Side-chain changes in an antibody Fv designed against a DUF4248 domain-containing protein

A small, largely helical protein poses a mixed chemical problem: its exposed hydrocarbon side chains need covering, while the backbone and charged groups beside them need polar partners in exchange for the water they lose. The target here is a DUF4248 domain-containing protein from Bacteroidota, possibly a single domain of it. All structures are computed, and each outcome is a model's forecast of binding rather than a measurement.

Target sequence: MKRLEMTPKDVVQITAKSERYGREQIKKIKLHYKKQPHQILTIEEYCQYSGLDYQNILIFLNAHR

Starting Fv: VH: QVQLVQSGSELKKPGASVRISCKASGYTFTSYAINWVRQAPGQGLEWMGWIITYTGKPTYAQAFTGRFVFSLDTSVNTAYLQINSLEAGDTAVYYCARGTRSRILSLLYWGQGTLVTVSS VL: QSALTQPPSASGSPGQSVTISCTGTSSDIGQVDSVSWYQQHPGSAPKLIIYEVSKRPSGVPDRFSGSKSGNTASLTVSGLQAEDEADYYCSSLDLNTLYVFGGGTKLTVL

Predicted structure:
Amino acid sequence: MKRLEMTPKDVVQITAKSERYGREQIKKIKLHYKKQPHQILTIEEYCQYSGLDYQNILIFLNAHR
Amino acid sequence: QVQLVQSGSELKKPGASVRISCKASGYTFTSYAINWVRQAPGQGLEWMGWIITYTGKPTYAQAFTGRFVFSLDTSVNTAYLQINSLEAGDTAVYYCARGTRSRILSLLYWGQGTLVTVSS
Amino acid sequence: QSALTQPPSASGSPGQSVTISCTGTSSDIGQVDSVSWYQQHPGSAPKLIIYEVSKRPSGVPDRFSGSKSGNTASLTVSGLQAEDEADYYCSSLDLNTLYVFGGGTKLTVL
Repeated sequence: MKRLEMTPKDVVQITAKSERYGREQIKKIKLHYKKQPHQILTIEEYCQYSGLDYQNILIFLNAHR
Repeated sequence: QVQLVQSGSELKKPGASVRISCKASGYTFTSYAINWVRQAPGQGLEWMGWIITYTGKPTYAQAFTGRFVFSLDTSVNTAYLQINSLEAGDTAVYYCARGTRSRILSLLYWGQGTLVTVSS
Repeated sequence: QSALTQPPSASGSPGQSVTISCTGTSSDIGQVDSVSWYQQHPGSAPKLIIYEVSKRPSGVPDRFSGSKSGNTASLTVSGLQAEDEADYYCSSLDLNTLYVFGGGTKLTVL
């Protein structure tokens, strides 16, 4: 499926942690990739940073729509 | 009330096929994935995968990517597990299970299980 | 061998507390709070008793509690009753394999 952006709610779906945790994680990873405030964090970037399998994360996120 | 009712036990010979049904009631069938879980006699639980009920798209655990086929008939709110080319090692109880709205893998509702015995 | 390690057995006397461990890796319990615990009596389907580490479904008594630290999740059963004698399985999202169960723990009430 064509999911591009990793959102705080997506982090909650993956980790079962809080939405605050999700926002903080996305901010942290965006800083790691030196992103500007208007740029999104992609699911692929989230997976690369976190050591996660991109295809499994897509399967999991798409199953929870 | 949410209910998952499975078909009855099966006695099969090696090489045959079997199809187990899991009929859902008490909720909107296409809103929740159906998971399949195996338990061999005296053994632990083994997740086989799930099927997304609004698309019919299955996902299989690595060990179950061959002879095992998930399918649906949404007109009768039923999920199916077909096992082809049965082997003695397929002898087990097979459960269908459903997650919560927010968690596909928090298996809140379970069928009663279907025993498949593979014996020559 | 299961990806999540549980002791094969545990025991306690009525009224006491028992804790069952579930040790995984950084690809499962270490990274996610999607740990569940299932109770299974002989001849019956498993029953979800804990999800998301520490949450109880409706109807599960509060003497069942869950926690985790690092790569290890724990189920604590306090005020043990005879009916708690069962097999207990942990499970978690696994970021490499999607989902894994522990090998199970047979809890005996003495």

Numbering is sequential along each chain. Antibody residues are marked heavy or light, and all others belong to the target. At the outset, the light chain lies against Ile14 to Lys17, Leu52 and Asn56, while the heavy chain reaches Val12, Gln13 and the stretch from Ile59 to Arg65. Each mutant is made from the current lead, initially the starting design, and compared with it.

The mutant with heavy R103K and light L93T scores below the starting design. Heavy Arg103, in CDR-H3, hydrogen-bonds to the backbone of Val12 and Gln13, and light Leu93, in CDR-L3, rests on Ile14 and Phe60. Lysine keeps the charge without arginine's broad hydrogen-bonding group, and threonine offers less hydrocarbon. Either could matter, but the mutant cannot be placed reliably on the target.

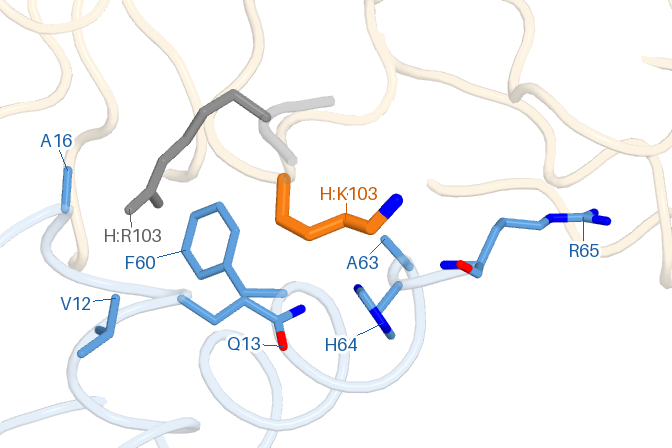
Heavy R103K near Val12, Gln13 and Ala16, with the old side chain in gray, the new one in orange and target residues in blue. These views use one predicted model apiece and draw its polar contacts as dashes; the discussion ignores those that don't recur across predictions.

With heavy I52V and light D33W, predicted affinity falls steeply. Heavy Ile52, in CDR-H2, contacts Ala63. Light Asp33, in CDR-L1, pairs its backbone with that of Thr15, lies against Ala16 and forms a salt bridge with Lys17. The mutant's pose is uncertain, but valine shortens one contact, and tryptophan replaces the charge partner of Lys17 with a bulky neutral ring.

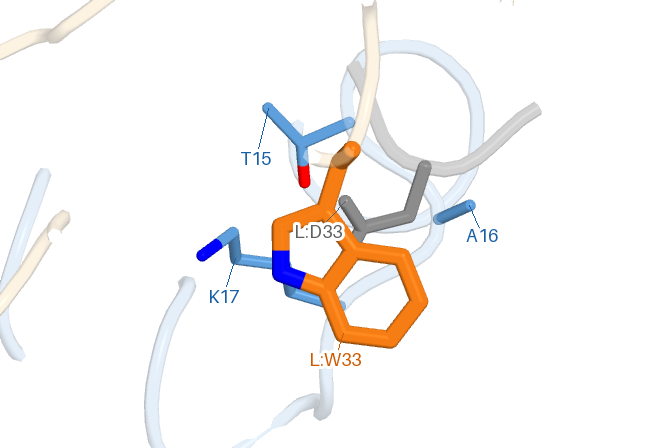
Light D33W beside Thr15, Ala16 and Lys17.

Heavy Y54F with heavy R103G is less likely to bind, by the model. Phenylalanine retains the ring that heavy Tyr54 lays against Arg65, whereas glycine removes the whole side chain at heavy 103 and may loosen the loop. The latter seems the likelier cause, although no dependable structure confirms it.

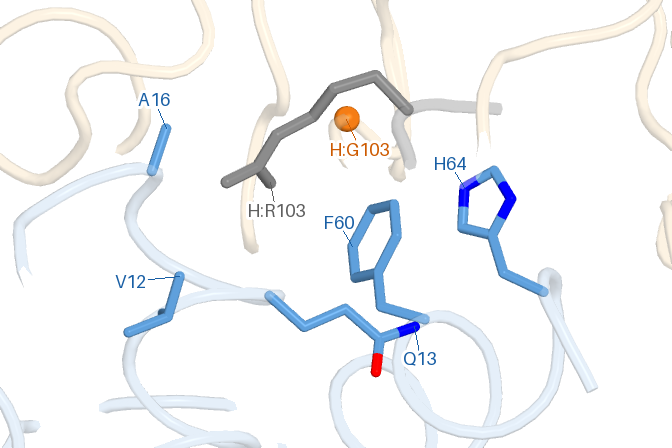
Heavy R103G near Val12, Gln13 and Ala16.

Light Q31F raises predicted affinity and becomes the current lead. The glutamine in CDR-L1 only grazes the target, while phenylalanine settles against Thr15 and Leu52. A nonpolar ring plausibly covers their methyl groups better than an amide does. Heavy Thr59 eases away from Ile59, but the mutation, made alone, is a net gain.

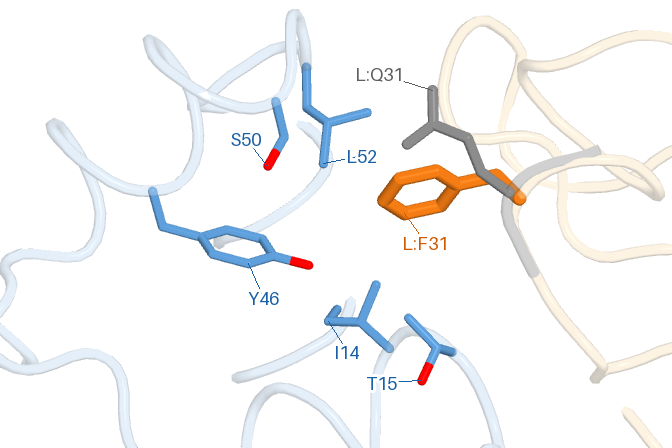
Light Q31F among Ile14, Thr15, Tyr46, Ser50 and Leu52.

The combination of light D33K and light L98D scores far below the current lead. It yields no trustworthy pose, though both mutations look chemically costly. Lysine puts a positive charge where aspartate paired with Lys17, and the new aspartate replaces a leucine that covers Asn56 and the nonpolar Ile59.

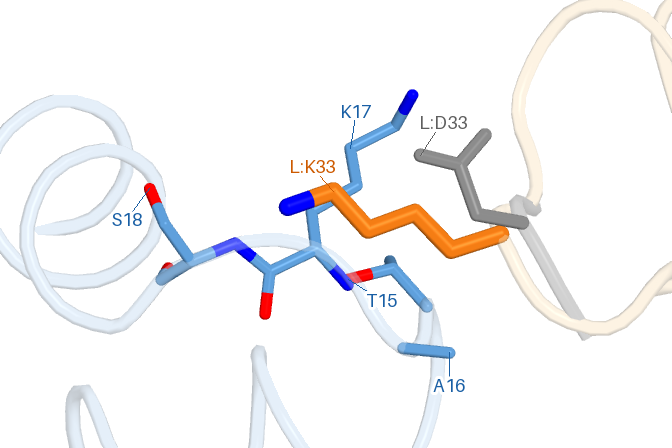
Light D33K near Thr15, Ala16 and Lys17, with the mutant laid onto the earlier design's pose.

For light F31V with light L95G, predicted affinity is much lower. In the lead, light Phe31 contacts Thr15 and Leu52, and light Leu95 contacts Ile14 and Leu52 while its backbone bonds to Asn56. Shrinking both probably uncovers Leu52, and glycine may make CDR-L3 more flexible, but the model settles on no clear arrangement.

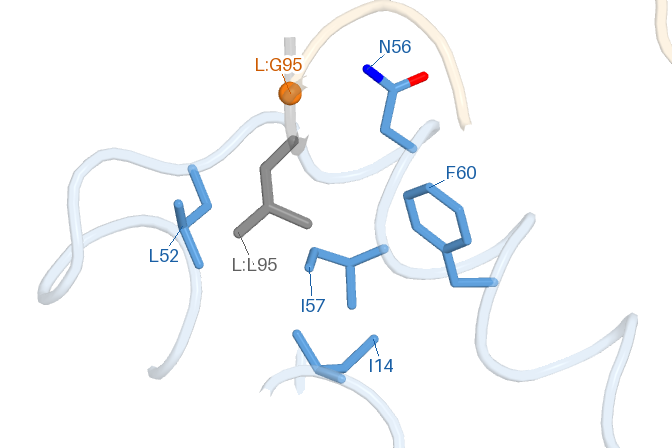
Light L95G near Ile14, Leu52 and Asn56, with the mutant laid onto the earlier design's pose.

Heavy I104P together with light D33P is far less likely to bind, by the model. Both original residues hydrogen-bond through their backbones, heavy Ile104 to His64 and light Asp33 to Thr15. Proline has no amide hydrogen and restricts loop shape, so it could disturb either bond, besides removing the charge facing Lys17. The resulting geometry is unresolved.

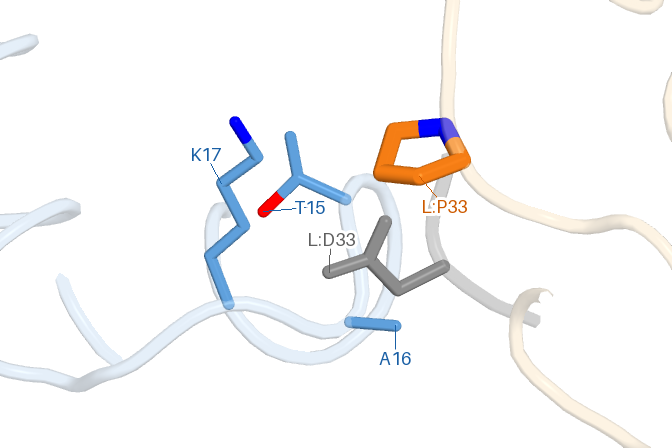
Light D33P beside Thr15, Ala16 and Lys17.

Predicted affinity falls with light V32N and light D33E. Asparagine still touches Thr15, as valine did, and glutamate keeps the backbone bond to it, but the salt bridge with Lys17 disappears. Light Glu52 also leaves Ala16. Light Phe31 gains Ile14 and light Lys68 moves away from the like-charged Lys17, without making up the difference. Side-chain length may matter as well as charge at light 33, although the more polar residue at light 32 could share the blame.

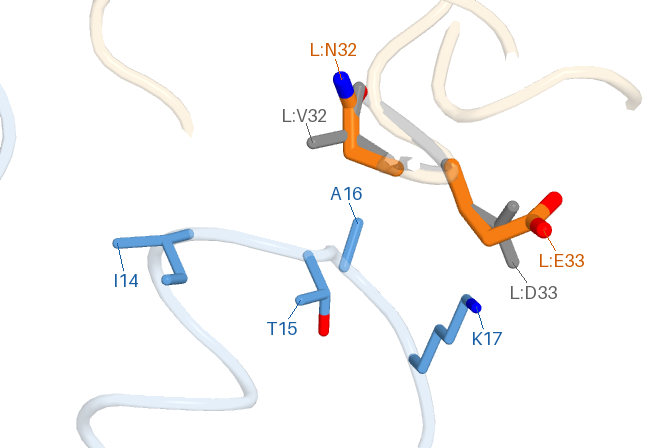
Light D33E and light V32N along Ile14 to Lys17.

Light V32I with light D33S scores well below the current lead, by a wide margin. Isoleucine is a modest enlargement of the valine against Thr15, whereas serine cannot form a salt bridge with Lys17. That loss is the more obvious suspect, though the mutant has no reliable placement to inspect.

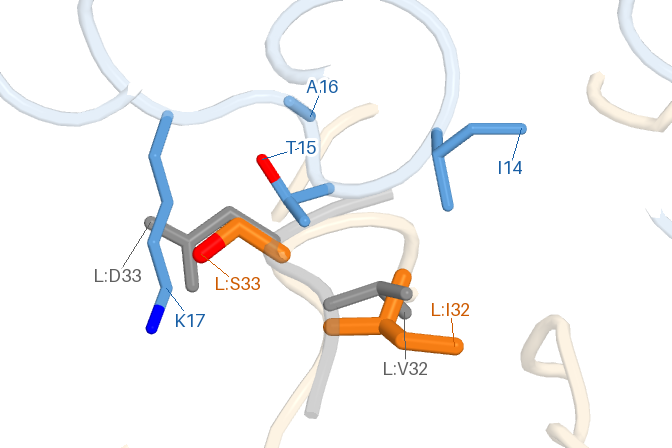
Light D33S and light V32I along Ile14 to Lys17.

When heavy T59K is paired with light N96D, predicted affinity is lower. The lysine hydrogen-bonds to Asn56 and lies against Ile59, which threonine scarcely reached, and aspartate preserves asparagine's backbone bond to Asn56. Heavy Tyr54, however, loses Arg65. These contacts do not readily explain the decline; the cost of placing new charges at the interface is one possibility.

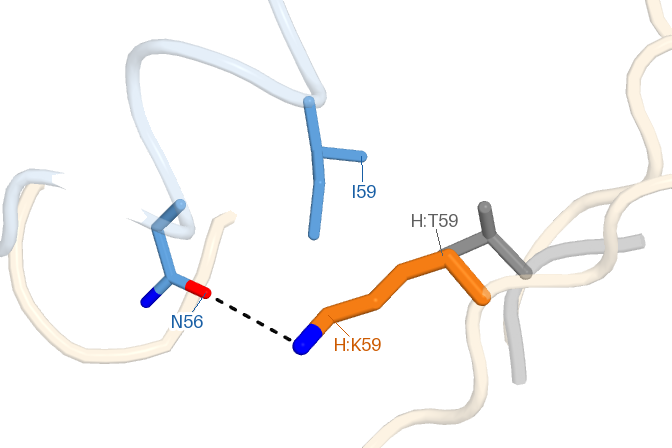
Heavy T59K beside Asn56 and Ile59.

The mutant carrying heavy S102R and light S34K scores above the current lead and replaces it. Both serines were at the margin of contact. Heavy Arg102 makes backbone-mediated hydrogen bonds with Gln13 and His64, and light Lys34 bonds to the Gln13 backbone while lying along Ile14 and Ala16. Lysine plausibly suits this spot by combining a hydrocarbon stem with a donor tip, but the two mutations cannot be credited separately. Elsewhere, heavy Thr59 regains Ile59, light Val32 reaches Ile14 and light Asn96 bonds to the Asp53 backbone, while heavy Arg103 releases Val12 and Ala16.

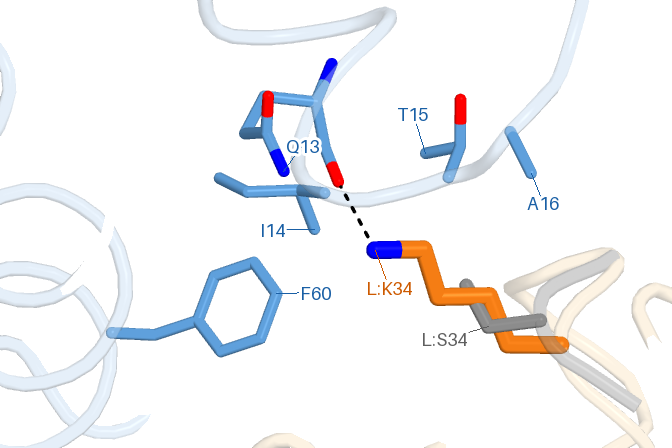
Light S34K near Gln13, Ile14, Thr15 and Ala16.

Heavy L105D and light L93Y bring a large fall in predicted affinity. Heavy Leu105 now only brushes Phe60, while light Leu93 contacts both Ile14 and Phe60. With no credible pose, the explanation is an inference: a carboxylate is poorly suited to this nonpolar patch, and tyrosine may fit it less well than leucine.

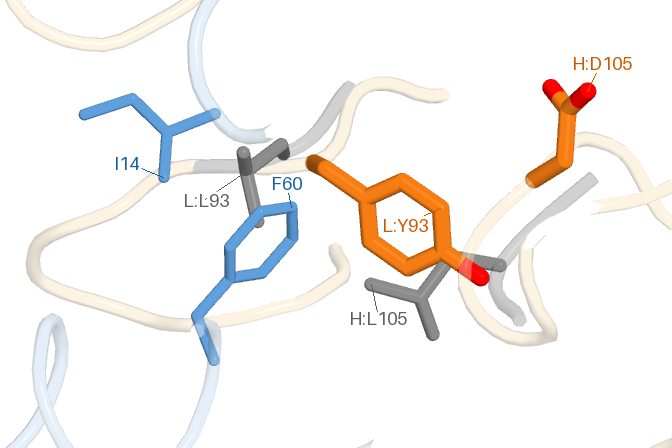
Light L93Y and heavy L105D near Ile14 and Phe60.

With heavy A33V and heavy K57E, the Fv is more likely to bind, by the model, and both mutations are carried forward. The valine, in CDR-H1, just reaches Ala63, where alanine made no lasting contact, and neither residue at heavy 57 engages the target steadily. Heavy Tyr54 gains a hydrogen bond to the Ala63 backbone, while heavy Ile104 loses its contact with Ala63 and its bond to His64. The benefit may be indirect, as the contacts offer no clear account of it.

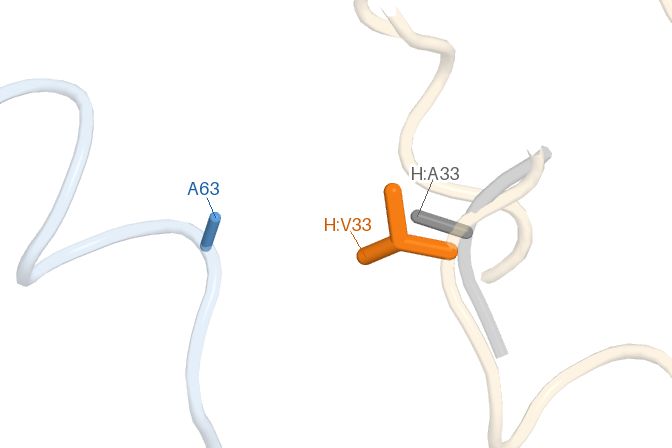
Heavy A33V near Ala63.

Predicted affinity rises with light V32F and light L95T, and this mutant becomes the current lead. Phenylalanine keeps valine's contacts with Ile14 and Thr15 and extends to Ile57. Threonine gives up leucine's contacts with Ile14 and Ile57, stays on Leu52, and hydrogen-bonds to the Asp53 backbone and, through its own backbone, to Asn56. Heavy Ile104 also returns to Ala63. The mutations appear complementary, with the ring taking over nonpolar coverage as threonine adds polar contacts, but neither is tested alone.

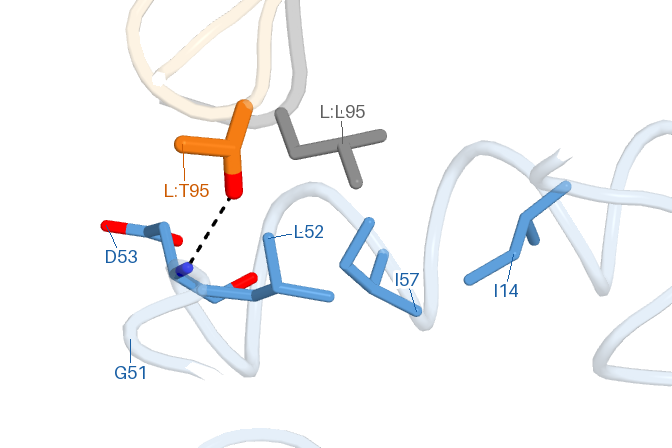
Light L95T near Ile14, Leu52, Asp53 and Ile57.

Heavy Y54F alone scores about level with the current lead, which is retained. The ring stays on Arg65, the hydrogen bond to the Ala63 backbone is lost, and light Leu93 picks up Ile14. The hydroxyl thus seems dispensable here. This also points to heavy R103G as the cause of the earlier paired decline, although the background differs.

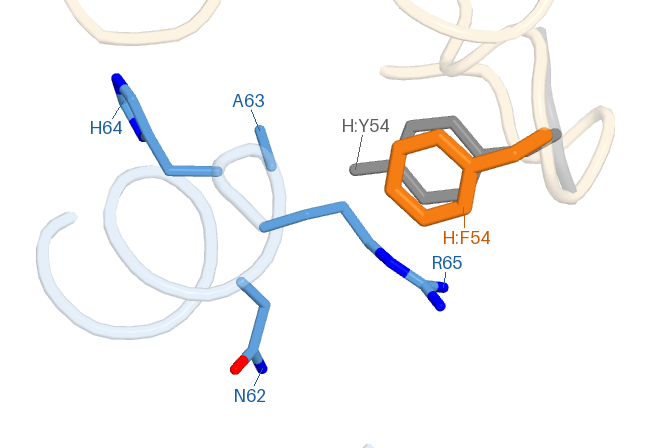
Heavy Y54F beside Ala63 and Arg65.

The best design overall carries heavy A33V, K57E and S102R with light Q31F, V32F, S34K and L95T. It scores far above the starting design, and its interface is modelled with confidence.

Final Fv: VH: QVQLVQSGSELKKPGASVRISCKASGYTFTSYVINWVRQAPGQGLEWMGWIITYTGEPTYAQAFTGRFVFSLDTSVNTAYLQINSLEAGDTAVYYCARGTRRRILSLLYWGQGTLVTVSS VL: QSALTQPPSASGSPGQSVTISCTGTSSDIGFFDKVSWYQQHPGSAPKLIIYEVSKRPSGVPDRFSGSKSGNTASLTVSGLQAEDEADYYCSSLDTNTLYVFGGGTKLTVL

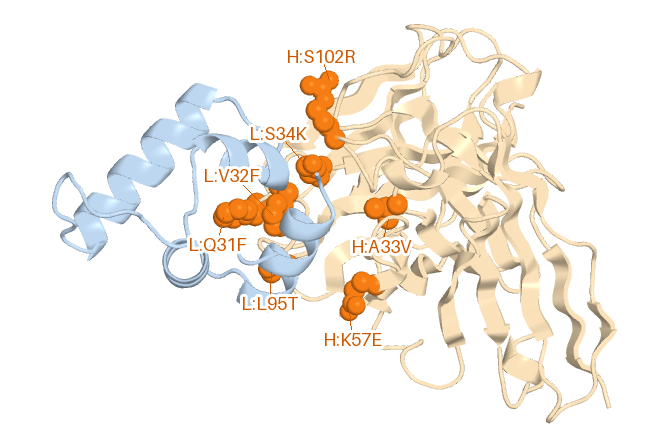
The final complex, with the target in pale blue, the Fv in pale orange and side chains that differ from the start as orange spheres.

For this target, the predictions favor broad nonpolar coverage edged with hydrogen bonds to the backbone. Aromatic rings at light 31 and 32 cover Ile14, Thr15, Leu52 and Ile57, with the evidence clearest for light Phe31. Phe60 and Ala63 are met by the hydrophobic heavy Trp50, Ile52, Ile104 and Leu105 and light Leu93, and Arg65 by a ring at heavy 54, with or without a hydroxyl. The favored polar residues are aspartate at light 33, facing Lys17, long basic residues at light 34 and heavy 102, near Gln13, and threonine at light 95, beside Asp53.

The predictions argue most consistently against replacing light Asp33, since every mutant that does so scores lower, though each carries a second mutation. With the same caveat, they discourage acidic residues beside Ile59 and Phe60, stripping side chains away from Leu52, and prolines where the binder's backbone hydrogen-bonds to the target.